Designing an antibody Fv against an HTH-like domain-containing protein from Actinomycetes

Target sequence: MCRLLGVPRSSYYSWRRWVATETATKARRRELGTHVDRVFTEGRGTYGCRRVAAQLNREGHACSVELVADLMRELGLRAIPLS

Starting design, numbered sequentially along its heavy (H:) and light (L:) chains: VH: DVQLQESGPSLVKPSQTLSLTCSVTGDSGGHLRLSWIRKFPGNRLEYMGFVDYDGDADYNPSLKSRISITRDTSKNQYYLDLNSVTTEDTATYYCANILRGYWGQGTLVTVSA VL: DIVLTQSPATLSVTPGNSVSLSCRASQSIESFLHWYQQKSHESPRLLIKYASILASGIPSRFSGSGSGTDFTLSINSVETEDFGMYFCQQTYENTWTFGGGTKLEIK

Predicted complex (target, then binder):
């Protein structure tokens, strides 16, 4: 719950997240996004966020599965199901 | 499948603002990072900038004083405004999502008095 | 800015022969180099992503190699539909740049 004066409840949470992940985080997200796209391309579009994250961590790009999932959604990368 | 199409004037006078629209159709899976690229006479390509999925834009430093890239998510349209054009801005203009390989057909804009 | 220098500017080839096109970066761009083909009156067509990964729908006679600063696009057994312009492009940093292009023309 958020009671900050003059800030709508949903706007407060978005604002706090943005402040906590400021300019350095934005630059890092863009850099990481290029690696996400590369790994996804190397997997021929079949890698889900867990596999992409695992590969990035092996390469030394520290990232959570959740962050990679967000980046994949933002980039429009959707894994082709293996059936 | 995603399709991009540029539209706008084909002739602009010097000192005016060049304004183009990129219309996106098909299933894009959400908002695109949309870039504008231009090709000069003589086949030189120049990356102009992009607008990201969250509405944030980033521009080629050579253009940053005169360029604006924006979007209208309700219309699935993206816009290029280039201020104070000269004849050096005569080019074919493309909208594209470079990472996913989607390009519009391009539109020739001539800057002439 | 990262400058991409393509050579040769023009390459004349007889269909059926193989060719290689060069792209050199002014600094290391790792593998963040992409190749495009553009024929007259057409939009650029993505051929190769990340130096060596063939884009969807691109014939296997196209291949790419290199990393760091020196990159090569190879076309094995050139076909008549392959004539046109070829551009390299980098995404290593936010100010993306293109090479000056190589024109592939019939000999």
């Amino acid at each position: 719950m958020c009671r900050l004066l003059g800030v709508p409840r949903s706007s407060y949470y978005s604002w706090r997240r943005w402040v906590a992940t400021e300019t350095a985080t934005k630059a890092r997200r863009r850099e990481l996004g290029t690696h996400v796209d590369r790994v996804f391309t190397e997997g021929r579009g079949t890698y889900g966020c867990r596999r992409v994250a695992a590969q990035l961590n092996r390469e030394g790009h520290a990232c959570s599965v959740e962050l990679v999932a967000d980046l994949m959604r933002e980039l429009g990368l959707r894994a082709i199901p293996l059936s | 499948d995603v399709q991009l199409q540029e539209s706008g004037p084909s002739l602009v006078k010097p000192s005016q603002t060049l304004s183009l629209t990129c219309s996106v159709t098909g299933d894009s899976g959400g908002h695109l990072r949309l870039s504008w690229i231009r090709k000069f006479p003589g086949n030189r390509l120049e990356y102009m900038g992009f607008v990201d999925y969250d509405g944030d834009a980033d521009y080629n430093p050579s253009l940053k004083s005169r360029i604006s890239i924006t979007r209208d998510t309700s219309k699935n349209q993206y816009y290029l405004d280039l201020n104070s054009v000269t004849t050096e801005d005569t080019a074919t203009y493309y909208c594209a999502n470079i990472l996913r390989g989607y390009w519009g057909q391009g539109t020739l804009v001539t800057v002439s008095a | 800015d990262i400058v991409l220098t393509q050579s040769p500017a023009t390459l004349s080839v007889t269909p059926g022969n193989s060719v290689s096109l060069s792209c050199r970066a002014s600094q290391s761009i790792e593998s963040f180099l992409h190749w495009y083909q553009q024929k007259s009156h057409e939009s650029p067509r993505l051929l190769i992503k990340y130096a060596s990964i063939l884009a969807s729908g691109i014939p296997s006679r196209f291949s790419g190699s290199g990393s760091g600063t020196d990159f090569t696009l190879s076309i094995n057994s050139v076909e008549t539909e392959d004539f046109g312009m070829y551009f390299c492009q980098q995404t290593y940093e936010n100010t993306w740049t293109f090479g000056g292009g190589t024109k592939l023309e019939i000999k």

All structures and outcomes here are computed predictions, and none has been tested experimentally.

How does the starting design respond to R to E at position H:33, F to D at H:50 and K to Y at L:49? This candidate ranks far worse and is dropped. H:R33 sat near the like-charged target R30, H:F50 rested against that arginine, and L:K49 formed a salt bridge with target D37 and a hydrogen bond to T41. The new complex cannot be placed reliably. Tyrosine cannot supply that salt bridge, which may contribute.

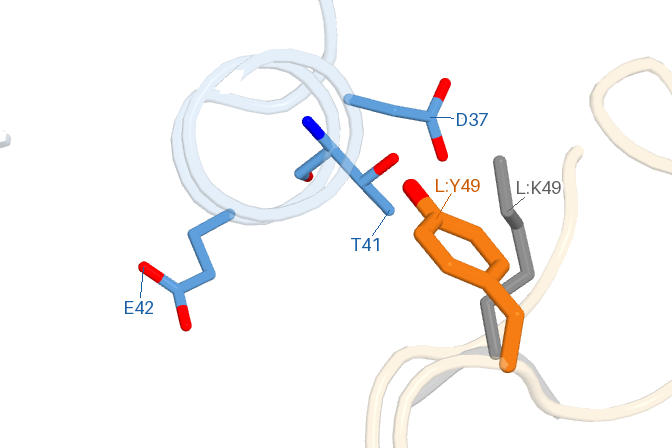
K to Y at L:49, overlaid on the earlier pose near target D37 and T41, with the old side chain gray, the new orange and target residues blue. The close-ups each come from a single predicted structure, whose polar contacts are dashed; only those that persist from model to model count as bonds in the text.

What about F to Y at position L:32 with A to M at L:55? The pair ranks better and becomes the working design. In the first light-chain loop, tyrosine keeps phenylalanine's contacts with target T34, H35 and R38 and adds hydrogen bonds to the last two. A hydroxyl plausibly suits this polar helix face. L:55 stays clear of the target, and H:D58 loses a salt bridge to R30.

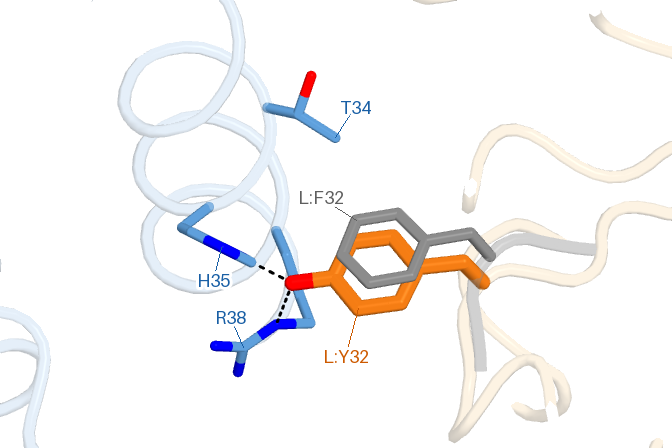
F to Y at L:32, beside target T34, H35 and R38.

What happens with S to D at position H:28 and Y to R at L:50? The result ranks far worse, so the working design stands. H:S28 had no lasting contact, whereas L:Y50, in the second light-chain loop, lay across target D37, R38 and T41 and hydrogen-bonded to D37. No trustworthy arrangement emerges, but losing that ring is the likelier cause.

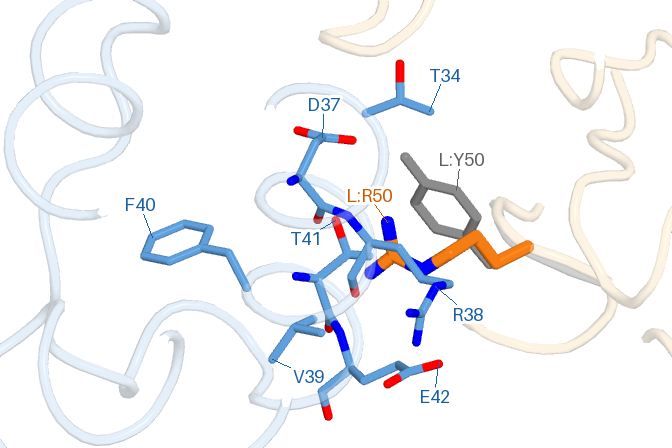
Y to R at L:50, overlaid on the earlier pose near target D37, R38 and T41.

How do H to F at position H:31, L to G at H:32, R to L at H:33 and Y to S at H:53 fare together? They rank better and are carried forward. In the first heavy-chain loop, leucine replaces a positive charge near target R30 with a nonpolar contact to L75, and H:G32 gains a backbone hydrogen bond to E74. H:S53 keeps tyrosine's hydrogen bond to E74, while H:F31 only grazes that residue. Less repulsion and a better backbone fit may both help.

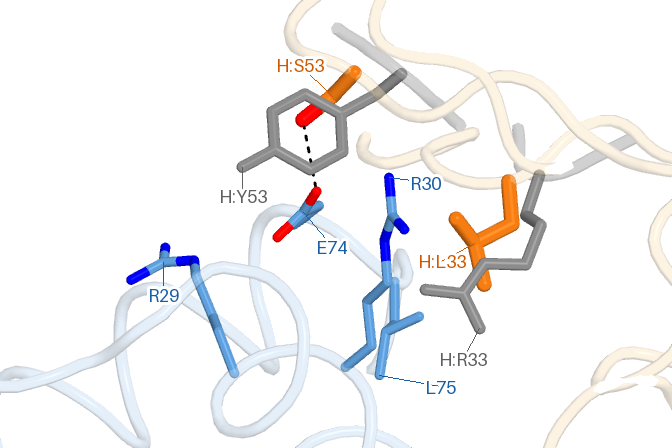
Y to S at H:53 and R to L at H:33, near target R30, E74 and L75.

What comes of D to P at position H:56, Y to F at L:32, Y to L at L:50 and I to S at L:53? This candidate ranks far worse and is discarded. Its placement is uncertain, but the substitutions remove the acid paired with target K26, the hydroxyls bonded to H35, R38 and D37, and an isoleucine lying against T41 and E42. Any of these losses could matter.

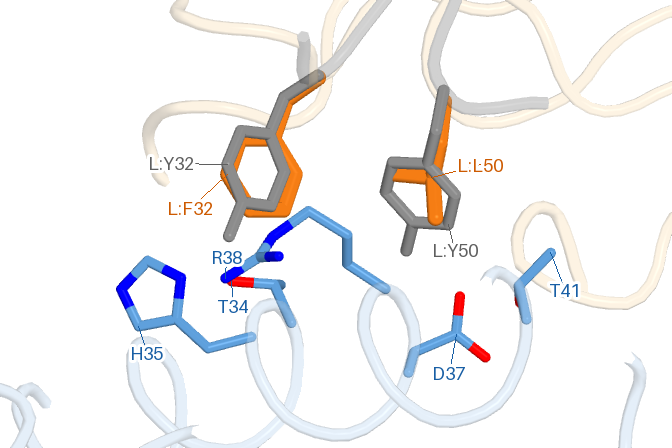
Y to F at L:32 and Y to L at L:50, overlaid on the earlier pose near target H35, D37 and R38.

And G to I at position H:29, I to T at L:53 and T to L at L:91? These rank better, giving a new working design. L:T53 keeps the contact with target T41 but lets go of E42, and the other two positions remain marginal. Elsewhere, H:Y47 and L:N94 gain hydrogen bonds to R30, and L:N94 another to the A27 backbone, while H:D52 loses a salt bridge to R30. The benefit may therefore be indirect.

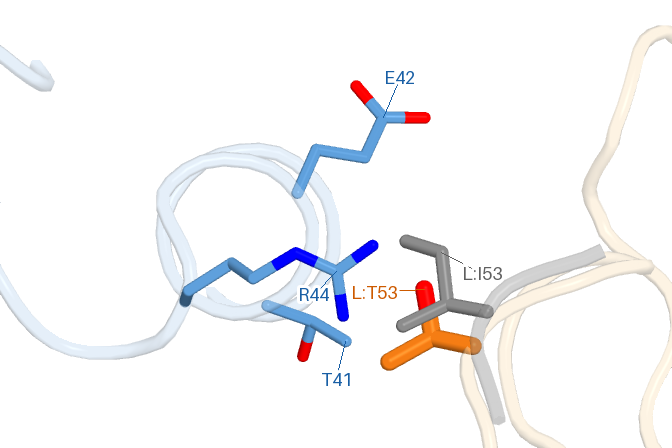
I to T at L:53, beside target T41 and E42.

Where do G to S at position H:30, D to V at H:58 and Y to Q at L:32 land? They rank worse and are not kept. L:Q32 still hydrogen-bonds to target R38 and now to T34, but no longer to H35. H:V58 trades a salt bridge with R30 for simple contact. H:S30 brushes only E74, where glycine skimmed R73 through G76, and H:L33 loses E74 and L75, suggesting a displaced loop.

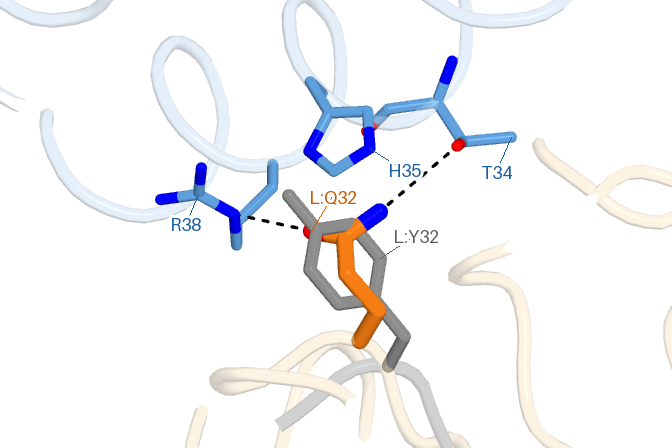
Y to Q at L:32, beside target T34, H35 and R38.

What if D to V at position H:58 comes with Y to L at L:32 and N to Q at L:94? The candidate ranks about the same, leaving the working design in place. Leucine still meets target T34 and H35 but makes no hydrogen bonds, L:Q94 loses A27 and R30, and valine gives up the R30 salt bridge. H:D52 forms one instead, perhaps compensating. The lost interactions appear dispensable in this combination.

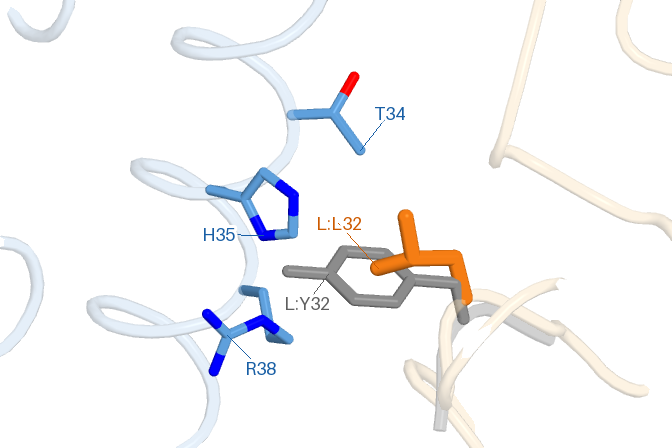
Y to L at L:32, beside target T34, H35 and R38.

How about D to Y at position H:58, Y to I at L:50 and N to E at L:94? Together they rank far worse and are set aside, with no dependable model of the complex. H:D58 and L:N94 both held target R30, but both have already been replaced without a drop. That points tentatively to losing L:Y50 and its hydrogen bond to D37.

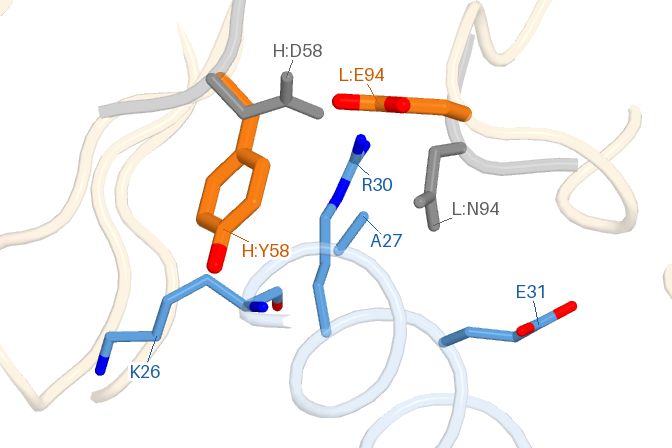
N to E at L:94 and D to Y at H:58, overlaid on the earlier pose near target A27 and R30.

What follows from L to G at position H:33 and D to H at H:58? The pair ranks far worse and goes no further. Neither new residue holds the target: the leucine's contacts with E74 and L75 vanish, as does the salt bridge to R30. H:S53 also loses its hydrogen bonds to E74. Glycine probably leaves this end of the target helix unsupported.

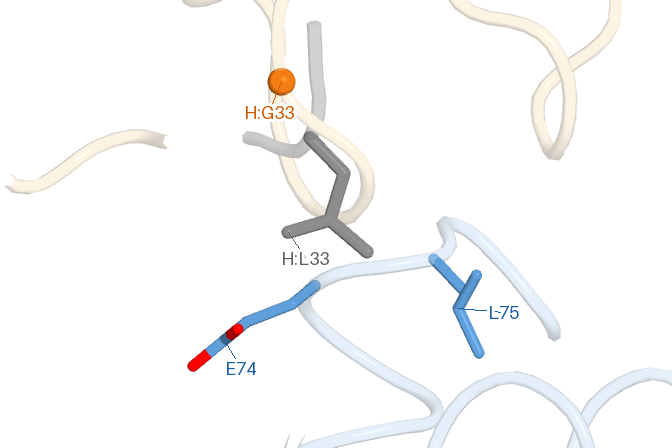
L to G at H:33, beside target E74 and L75.

What is the effect of L to W at position H:99, L to I at L:91 and N to D at L:94? This set ranks worse and is dropped. In the third heavy-chain loop, tryptophan keeps target D37 and L75 and also reaches R30. L:I91 sits closer against T34, and L:D94 swaps hydrogen bonds to A27 and R30 for a salt bridge with R30. These contacts do not explain the decline.

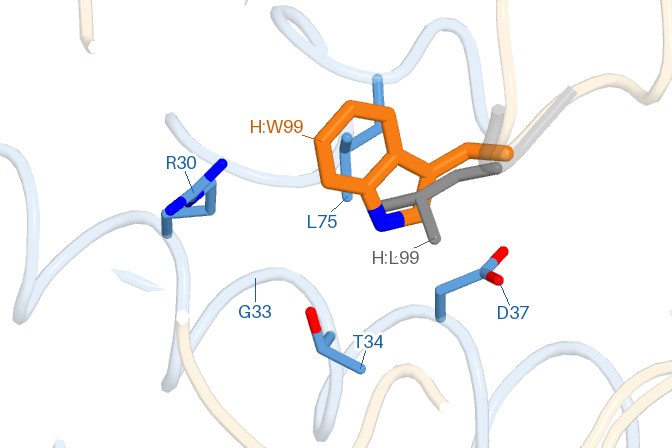
L to W at H:99, beside target R30, D37 and L75.

How do G to Q at position H:30, D to E at H:56 and Y to Q at L:32 compare? They rank worse, and the working design is unchanged. H:Q30 loses glycine's light touch on the target, and L:Q32 again hydrogen-bonds to T34 and R38 but not H35. H:E56 keeps the charge yet loses the salt bridge to K26, as does H:D54, so side-chain length may matter here.

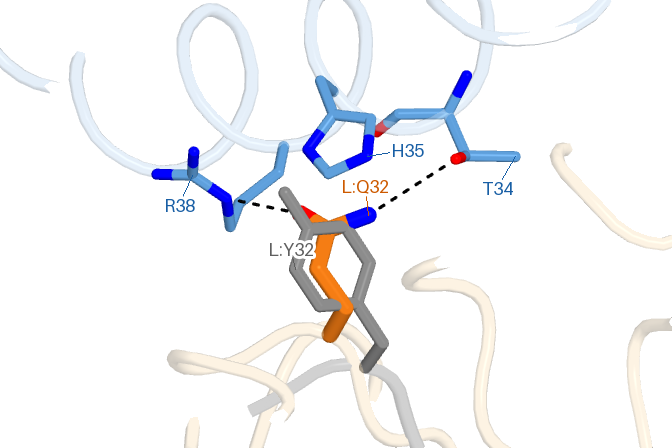
Y to Q at L:32, with target T34, H35 and R38.

What about D to N at position H:52, Y to Q at L:32 and T to D at L:53? The combination ranks far worse and is left behind. Its position on the target is unresolved. Asparagine cannot keep the salt bridge with K26, and aspartate replaces the threonine at T41, near the acidic D37 and E42. Both charge changes could add to any cost of losing the tyrosine.

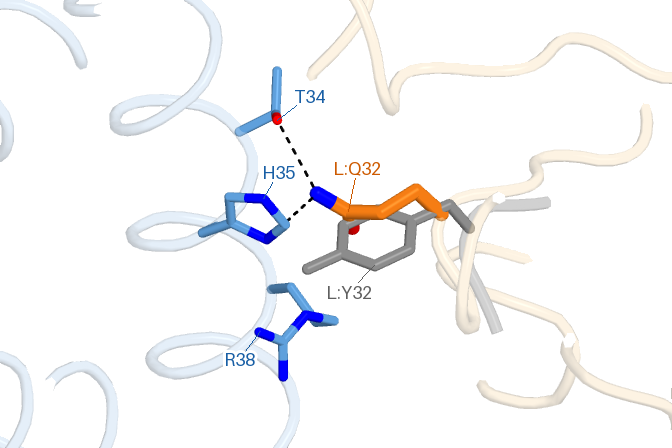
Y to Q at L:32, near target T34, H35 and R38.

What do L to Y at position H:33, Y to K at L:92 and E to S at L:93 bring? They rank better and enter the working design. Tyrosine meets target E74 and L75 as leucine did, perhaps covering them more fully. Neither light-chain position has a persistent contact before or after, so the source of the gain is unclear.

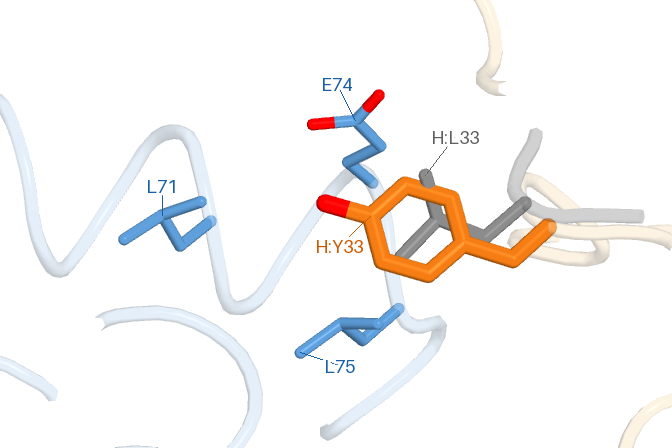
L to Y at H:33, beside target L71, E74 and L75.

How do Y to M at position H:33, K to T at L:49 and N to H at L:94 perform? This candidate ranks far worse and is not adopted. Methionine loses target E74 and L75, so nonpolar character alone may not suffice. The framework threonine at L:49 cannot salt-bridge to D37, although H:R100 takes up that role, and L:H94 loses the hydrogen bonds to A27 and R30.

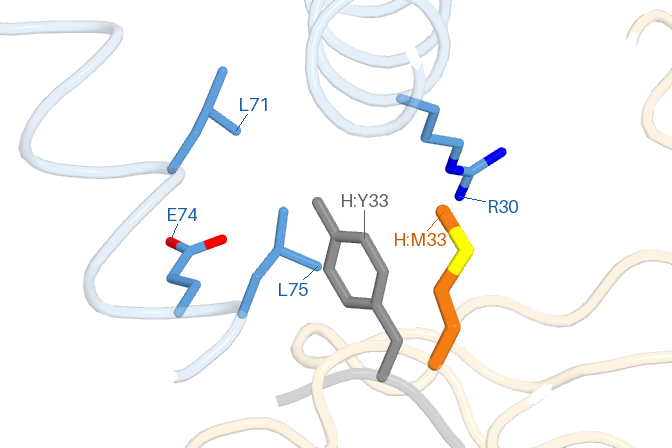
Y to M at H:33, near target R30, E74 and L75.

What happens with S to R at position H:53 and Y to V at L:50? The pair ranks far worse, and the working design stays. H:R53 gains a salt bridge with target D70 but approaches the positive R29 and loses serine's side-chain hydrogen bond to E74. L:V50 still meets R38 and T41 but loses D37, again suggesting that the tyrosine is hard to replace.

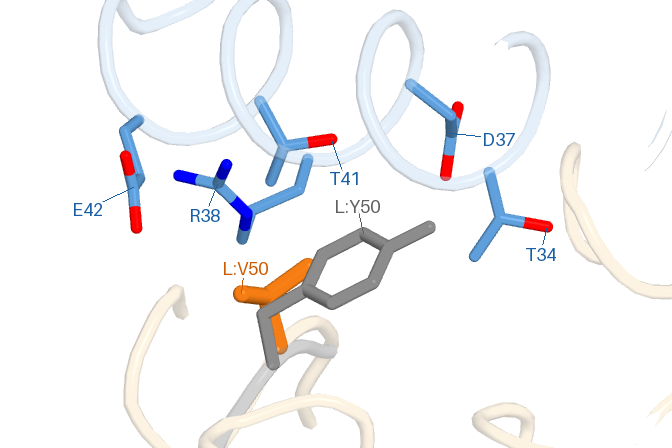
Y to V at L:50, beside target D37, R38 and T41.

The best design overall is the working design completed by H:Y33, L:K92 and L:S93. It ranks far better than the start, and its interface is predicted with confidence.

Final sequence: VH: DVQLQESGPSLVKPSQTLSLTCSVTGDSIGFGYLSWIRKFPGNRLEYMGFVDSDGDADYNPSLKSRISITRDTSKNQYYLDLNSVTTEDTATYYCANILRGYWGQGTLVTVSA VL: DIVLTQSPATLSVTPGNSVSLSCRASQSIESYLHWYQQKSHESPRLLIKYASTLMSGIPSRFSGSGSGTDFTLSINSVETEDFGMYFCQQLKSNTWTFGGGTKLEIK

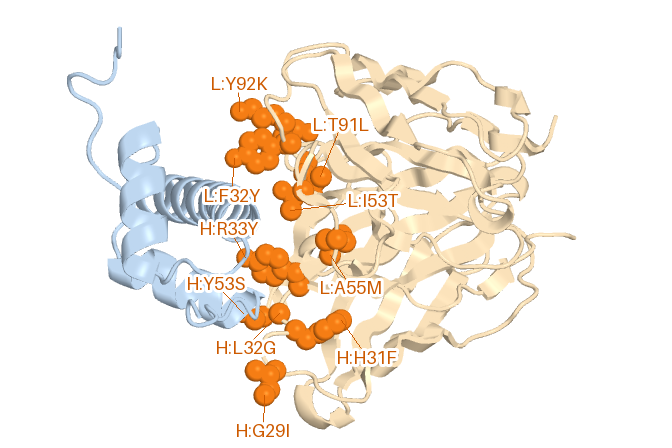
The whole final complex, with the target pale blue, the binder pale orange and side chains that differ from the start as orange spheres.

What does this target want from a binder? Since substitutions always came in groups, each preference is an inference. Along target T34 to T41, the predictions favor tyrosine at L:50 and lysine at L:49, both engaging D37. Every candidate replacing either ranks far worse. Tyrosine at L:32 suits H35 and R38, with leucine tolerated in one combination.

At target E74 to G76, they favor tyrosine or leucine at H:33, a small hydrogen-bonding serine at H:53, and glycines at H:30 and H:32 that let the backbones meet. Target K26 suits the aspartates at H:52, H:54 and H:56. R30 is held by H:Y47, H:F50, H:D58, L:N94 and L:W96, though H:58 and L:94 show some latitude.

The predictions argue against glutamine at L:32, against glycine, methionine or a charge at H:33, and against adding a salt bridge at the expense of existing hydrogen bonds and close fit.